Biochemist: The target is a beta/gamma crystallin 'Greek key' domain-containing protein from Bacillales, and the binder is a nanobody.

Target sequence: MIYNHLGYDLDVRASVNTFYEHINGDGHKYTLLSGESQEYVGDWWNDRISSVRVGPKTLVILFEHRGFKGRIKYLENLGDTPQLFNIHQGWSNDKISSIVTYRLC

Starting nanobody: QVQLQESGGGLVQPGGSLRLSCAASGFTGIQIADSWVRQAPGEGREWVSSIEWSDGDTYYDDSVKGRFTIARDNVKNTLYLLMDSLKSDDTAVYYCTTLRYDERRGPFGPVWGQGTQVTVSS

The two are predicted to dock like this:
Amino acid sequence: MIYNHLGYDLDVRASVNTFYEHINGDGHKYTLLSGESQEYVGDWWNDRISSVRVGPKTLVILFEHRGFKGRIKYLENLGDTPQLFNIHQGWSNDKISSIVTYRLC
Amino acid sequence: QVQLQESGGGLVQPGGSLRLSCAASGFTGIQIADSWVRQAPGEGREWVSSIEWSDGDTYYDDSVKGRFTIARDNVKNTLYLLMDSLKSDDTAVYYCTTLRYDERRGPFGPVWGQGTQVTVSS
Repeated sequence: MIYNHLGYDLDVRASVNTFYEHINGDGHKYTLLSGESQEYVGDWWNDRISSVRVGPKTLVILFEHRGFKGRIKYLENLGDTPQLFNIHQGWSNDKISSIVTYRLC
Repeated sequence: QVQLQESGGGLVQPGGSLRLSCAASGFTGIQIADSWVRQAPGEGREWVSSIEWSDGDTYYDDSVKGRFTIARDNVKNTLYLLMDSLKSDDTAVYYCTTLRYDERRGPFGPVWGQGTQVTVSS
């Protein structure tokens, strides 16, 4: 489930993170704001994500199974501009089912 | 305000063993998973292993599977990483981290400790 409320204080400068069907930011896409999470990416997106453009000052954590379970991949952008990560190598190729995103700073 | 403190790192020869410990305090929220993550100089953080709170299932990166063992002592609130058959490629600062859930905030963390240095060289 997408959760875009951060509890006590809103952060109006939350970064946008974009998840893509294919490598290099290609194909179908959707977004999460930093601080949002998905316990399940949905049936269409399950095992389809191949690249992620991570917004500034954001950590994206990718999980193999729904419910934040399984193997984990960290995509960390400490910079001030969005950064694209291809995840097609290793265990994470088309195996992502849940996602957490965090603001860094 | 979870606080984490890693310990147990050191210098070891290839083929050697180490046990890392991570003491945790200040728990809030519902716990999802505890993990070890490592970072070599000039590289990003690399997930090593995790253990789920709900069922105790463990997961390992392929590069460490069969050599490393993650364990959690819920009485002492301590996470361990038993590292065997160490290789030079295992040289890194090792961090423990925890992912937690709060009904109002959703998932939050990761909380990081200072890290503990593991160096594998002859």

How does the starting design sit?

Structural biologist: It lies across several target strands and their neighboring loops. Every structure and binding effect here is a model prediction, not an experimental finding. Numbering is sequential along each chain and follows no antibody scheme.

In the nanobody framework, Val37, Trp47 and Trp112 meet target Tyr74. Trp47 also touches target Arg71 and Ile72, and framework Asp62 forms a salt bridge with that arginine. CDR1 places Ile32 against target Phe68. In CDR2, Glu52 rests against target Lys69 and hydrogen-bonds to the backbone of target Gly70, which binder Tyr59 also touches. In CDR3, Leu99 meets target Phe63 and Tyr102, Pro107 covers target Ser37, Phe68 and Val100, and Pro110 lies against target Leu59 and Tyr102.

Biochemist: With that as the baseline, what does L99F in CDR3 do?

Structural biologist: Predicted binding is essentially unchanged, so leucine stays. Phenylalanine keeps the contact with target Phe63 and trades Tyr102 for Ile61, Phe68 and Val100. The larger hydrophobic side chain fits, but touching more residues brings no evident advantage.

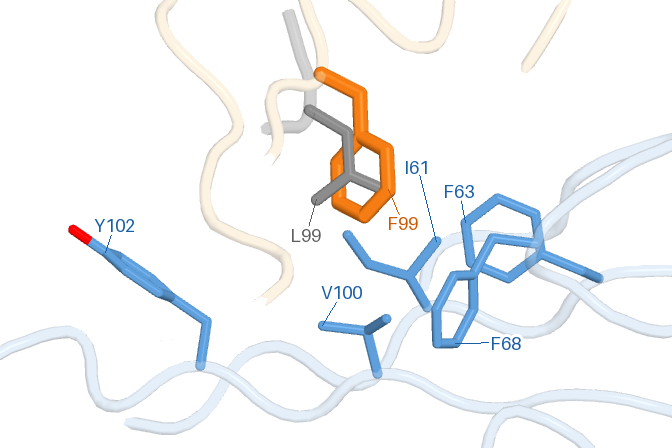
L99F near target Ile61, Phe63, Phe68, Val100 and Tyr102, with the old side chain gray, the new one orange and target residues blue. Each close-up shows one of several predicted models, with close polar atoms joined by dashes; the text counts only contacts that most of the models share.

Biochemist: What about S50L in CDR2?

Structural biologist: It gives a large predicted loss and is dropped. Serine only grazes target Ile72, and with leucine the model cannot place the nanobody reliably. There may be too little room for a larger side chain.

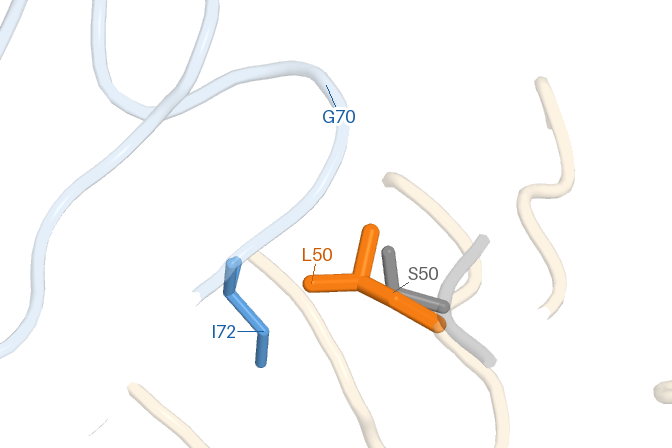
S50L with target Gly70 and Ile72.

Biochemist: And Y101F in CDR3?

Structural biologist: This mutant ranks about the same, and the baseline stands. Neither ring touches the target consistently, so the hydroxyl seems to have no interface role.

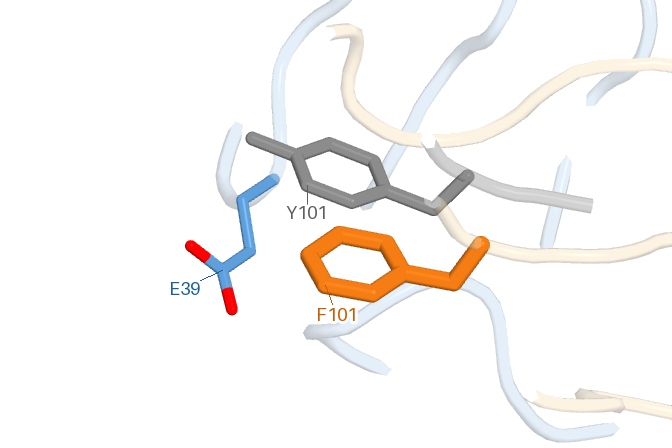
Y101F with target Glu39.

Biochemist: How does S50W fare?

Structural biologist: It ranks far worse, and serine stays. The light touch on target Ile72 gives way to an uncertain binding arrangement. As with leucine, crowding is plausible, though there are no dependable contacts to confirm it.

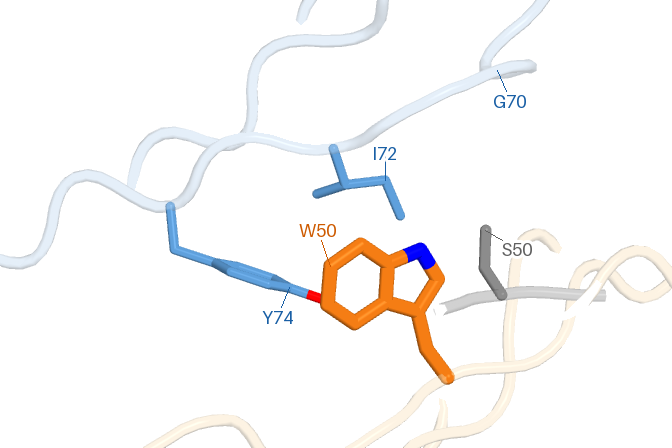
S50W with target Gly70, Ile72 and Tyr74.

Biochemist: What happens with R105H in CDR3?

Structural biologist: There is no clear predicted gain or loss, so it is not kept. Arginine just brushes target His5, while histidine finds no lasting partner. That marginal contact appears dispensable.

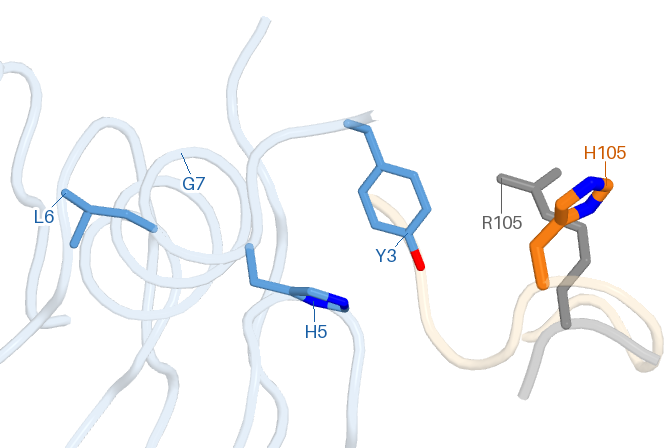
R105H with target Tyr3, His5, Leu6 and Gly7.

Biochemist: And next door, R104S?

Structural biologist: Predicted binding stays about level, and arginine remains. Neither side chain engages the target consistently, which may be why losing both length and charge matters so little.

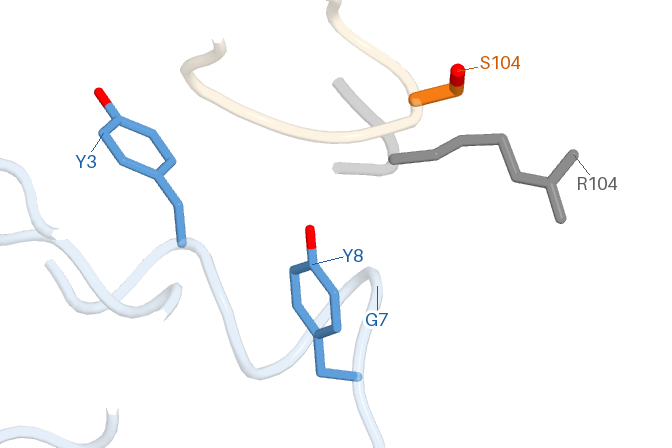
R104S with target Tyr3, Gly7 and Tyr8.

Biochemist: What does S50F do?

Structural biologist: By the model, this mutant is far less likely to bind, and it is set aside. Serine sits at the edge of target Ile72, whereas phenylalanine leaves the complex without a trustworthy arrangement. Aliphatic and aromatic replacements fare alike, suggesting that this position needs to stay small.

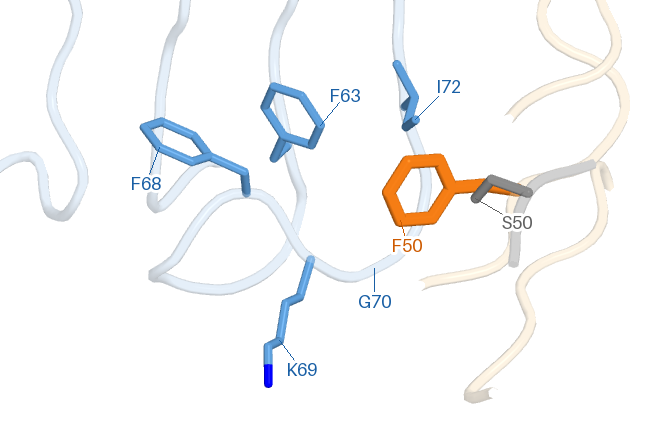
S50F, with the mutant laid onto the earlier design's pose, near target Phe63, Phe68, Lys69, Gly70 and Ile72.

Biochemist: How about Y101N?

Structural biologist: It ranks alongside the baseline and is not adopted. Asparagine, like tyrosine, makes no persistent target contact, so even the aromatic ring seems unnecessary for the interface.

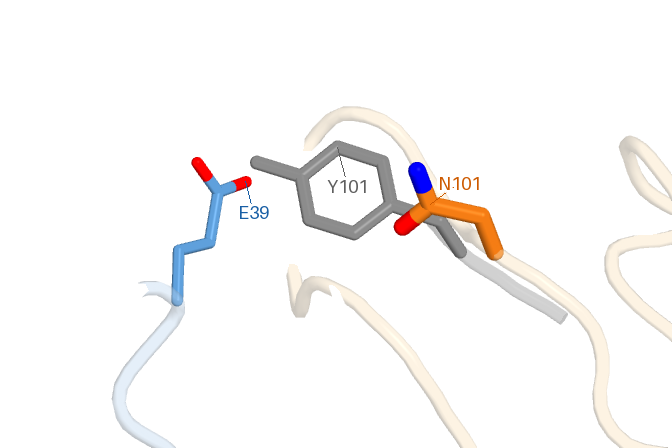
Y101N with target Glu39.

Biochemist: What about E52Y in CDR2?

Structural biologist: It is predicted to strengthen binding and becomes the baseline. Tyrosine preserves glutamate's contact with target Lys69 and its hydrogen bond to the Gly70 backbone. It also lies against target Phe68 and hydrogen-bonds to that residue's backbone. Nearby, binder Asp55 and Asp57 gain salt bridges to target Lys69, and binder Tyr59 reaches target His65. A broad ring with a hydroxyl can both pack and hydrogen-bond, which may settle CDR2 as a whole against this target loop.

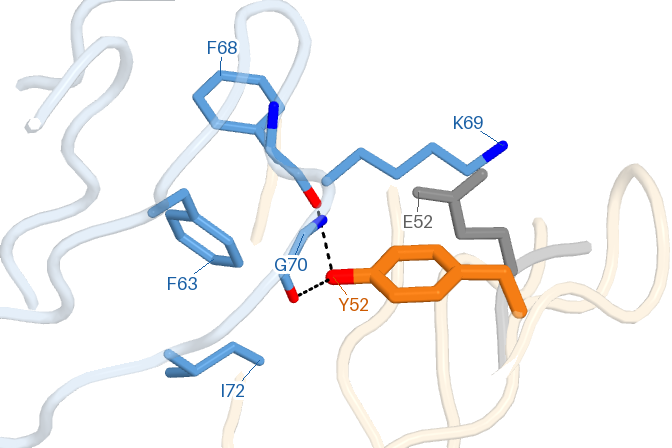
E52Y with target Phe63, Phe68, Lys69, Gly70 and Ile72.

Biochemist: On that background, what does Y59R do in CDR2?

Structural biologist: Predicted binding is reduced, so tyrosine stays. Its ring spans target His65, Lys69, Gly70 and Arg71. Arginine keeps only Gly70 of these and adds a salt bridge to target Glu64. Binder Ser54 gains a hydrogen bond to target Lys69, but binder Asp57 loses its bridge to that lysine, and binder Tyr52 loses its bond to the target Phe68 backbone. The new polar contacts apparently cannot make up for these losses.

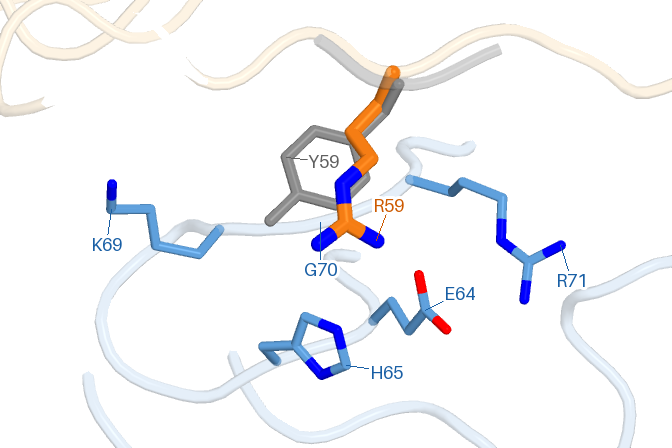
Y59R with target Glu64, His65, Lys69, Gly70 and Arg71.

Biochemist: And Y52L?

Structural biologist: That mutant ranks worse and is dropped. Leucine still touches target Lys69, but gives up the packing against Phe68 and the hydrogen bonds to the Phe68 and Gly70 backbone. The nanobody also shifts, separating its Arg45 from target Glu76, its Asp57 from target Lys69 and its Tyr59 from target His65. Hydrophobicity alone seems insufficient beside these backbone groups.

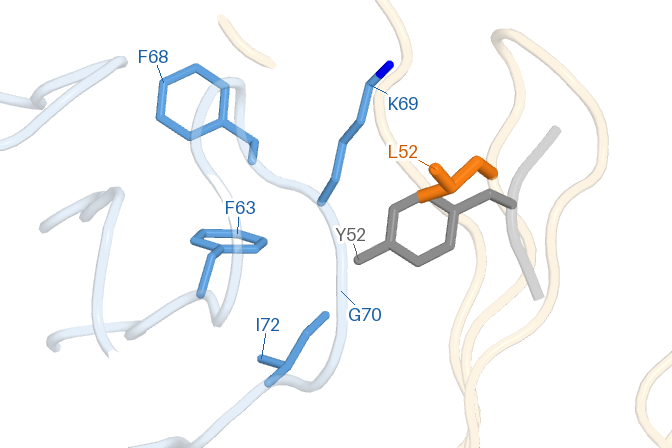
Y52L with target Phe63, Phe68, Lys69, Gly70 and Ile72.

Biochemist: How does R104S behave now that the binder carries Tyr52?

Structural biologist: Predicted binding is again about unchanged, and the baseline keeps arginine. Neither residue finds a stable target partner on this background either.

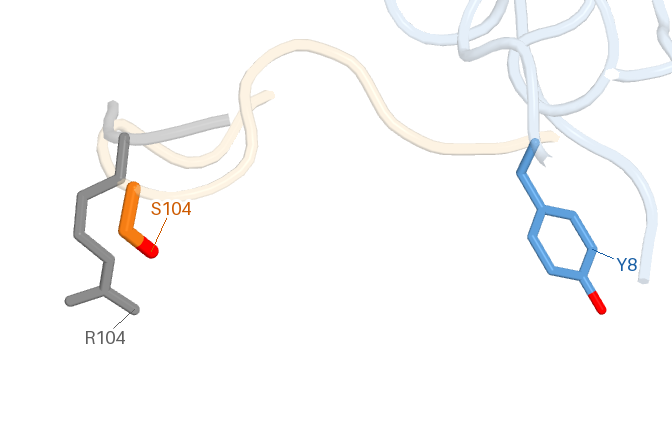
R104S with target Tyr8.

Biochemist: What is the result for Y59S?

Structural biologist: A predicted loss, so it is not kept. Serine hydrogen-bonds to the target Gly70 backbone but gives up the ring's broad contact with the loop. Binder Tyr52 loses both its packing and its hydrogen bond with target Phe68, and the bridge from binder Arg45 to target Glu76 disappears. The ring at 59 may help hold its neighbors in place.

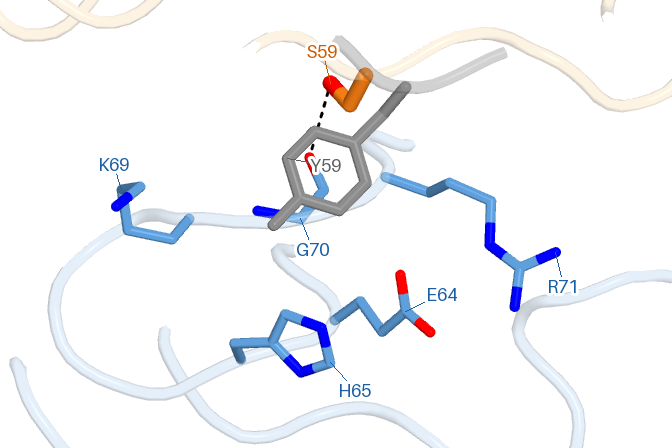
Y59S with target Glu64, His65, Lys69, Gly70 and Arg71.

Biochemist: And Y59Q?

Structural biologist: It is predicted to weaken binding, and tyrosine remains. Glutamine retains only the contact with target Gly70, while binder Asp57 loses its bridge to target Lys69. Taken with arginine and serine, this suggests that polar side chains, long or short, replace the flat aromatic surface poorly.

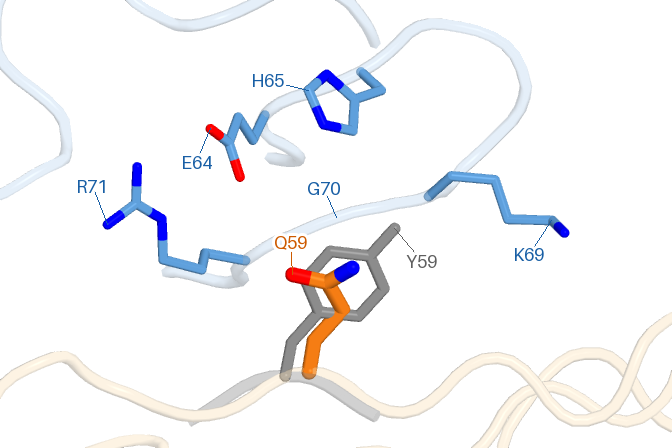
Y59Q with target Glu64, His65, Lys69, Gly70 and Arg71.

Biochemist: Back in CDR3, what does L99G do?

Structural biologist: The mutant is less likely to bind, by the model, so leucine stays. In this baseline leucine rests against target Phe63, whereas glycine makes no consistent contact and may loosen the loop. Since phenylalanine is tolerated in the starting design, the need is probably for hydrophobic bulk more than one exact shape.

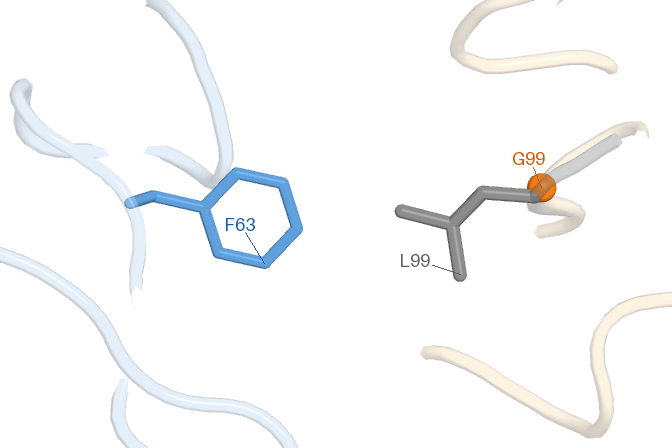
L99G with target Phe63.

Biochemist: How about D55T in CDR2?

Structural biologist: It ranks worse and is left behind. Aspartate forms a salt bridge with target Lys69, while neutral threonine has no regular partner. Binder Asp57 and Tyr59 lose their contacts with that lysine too, so the negative charge may help position it for several residues.

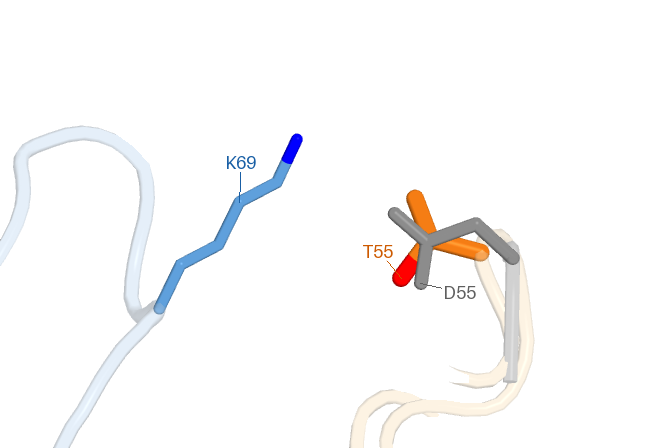
D55T with target Lys69.

Biochemist: What happens with P107R in CDR3?

Structural biologist: Predicted binding is improved, and the substitution joins E52Y in the baseline. Proline covers target Ser37, Phe68 and Val100, whereas arginine merely skims target Gly35. However, binder Phe108 now takes over that same patch, while binder Pro110 loses contact with target Leu59. Arginine's own contact hardly explains the result. Removing proline's backbone constraint may let CDR3 present a larger hydrophobic group to the patch.

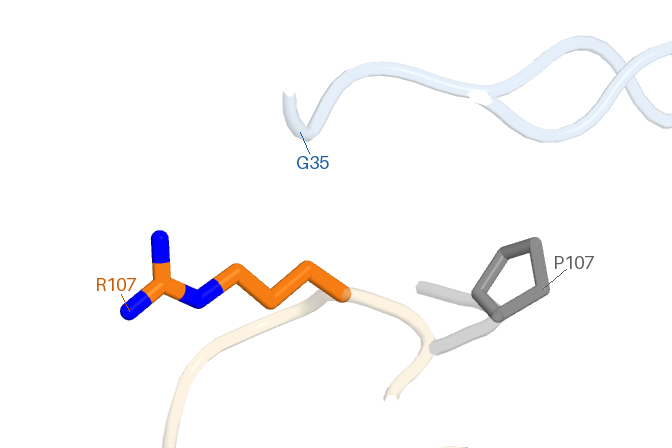
P107R, with the old binder laid onto the new pose, near target Gly35.

Biochemist: And G109D in the same loop?

Structural biologist: It gives a predicted gain and is carried forward. Glycine scarcely reaches target Tyr102, while aspartate lies against it. CDR2 adjusts as well: binder Tyr52 exchanges packing and a backbone hydrogen bond at target Phe68 for the same interactions at Gly70, and binder Tyr59 trades target Lys69 for Arg71. The aspartate shows no salt bridge, so added contact surface or a less flexible loop may matter more than its charge.

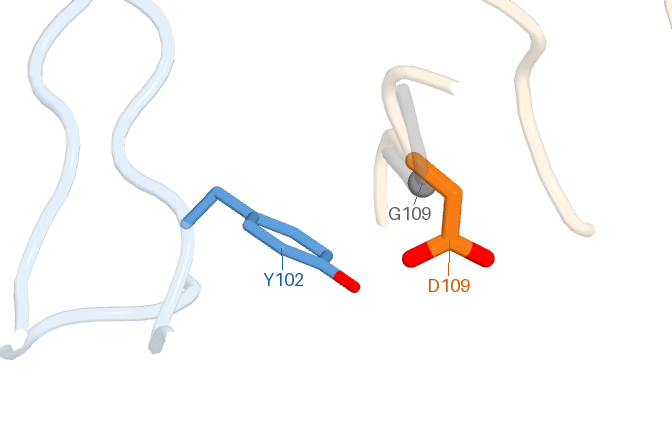
G109D with target Tyr102.

Biochemist: Which design ranks best overall?

Structural biologist: The one carrying E52Y, P107R and G109D. It ranks far better than the start, and its interface is predicted with confidence.

Final nanobody: QVQLQESGGGLVQPGGSLRLSCAASGFTGIQIADSWVRQAPGEGREWVSSIYWSDGDTYYDDSVKGRFTIARDNVKNTLYLLMDSLKSDDTAVYYCTTLRYDERRGRFDPVWGQGTQVTVSS

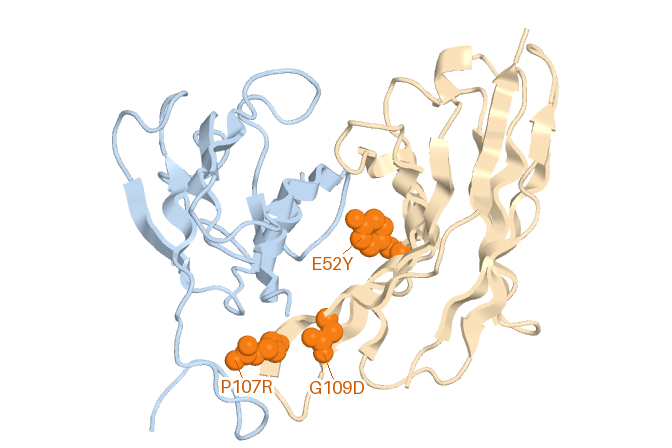
The whole final complex, with the target pale blue, the binder pale orange and the side chains from E52Y, P107R and G109D as orange spheres.

Biochemist: So what does this target want from a binder?

Structural biologist: The predictions favor aromatic and acidic CDR2 side chains against the target stretch from His65 to Arg71. Binder Tyr52 supplies packing and a backbone hydrogen bond, Tyr59 a broad ring surface, and Asp55 a charge partner for target Lys69.

In CDR3, they favor leucine or phenylalanine at 99 against target Phe63, and a loop that lets binder Phe108 cover target Ser37, Phe68 and Val100, as it does with arginine at 107. Binder Asp109 and Pro110 meet target Tyr102. Framework Val37, Trp47 and Trp112 surround target Tyr74, and framework Asp62 pairs with target Arg71, in both the starting and final models, although no mutant tests them.

The substitutions at binder positions 101, 104 and 105 make little predicted difference. The predictions disfavor bulk at binder position 50 most strongly, and also argue against leucine or glutamate at 52, removing the charge at 55, replacing the ring at 59 with a non-aromatic polar side chain, and stripping the side chain from 99.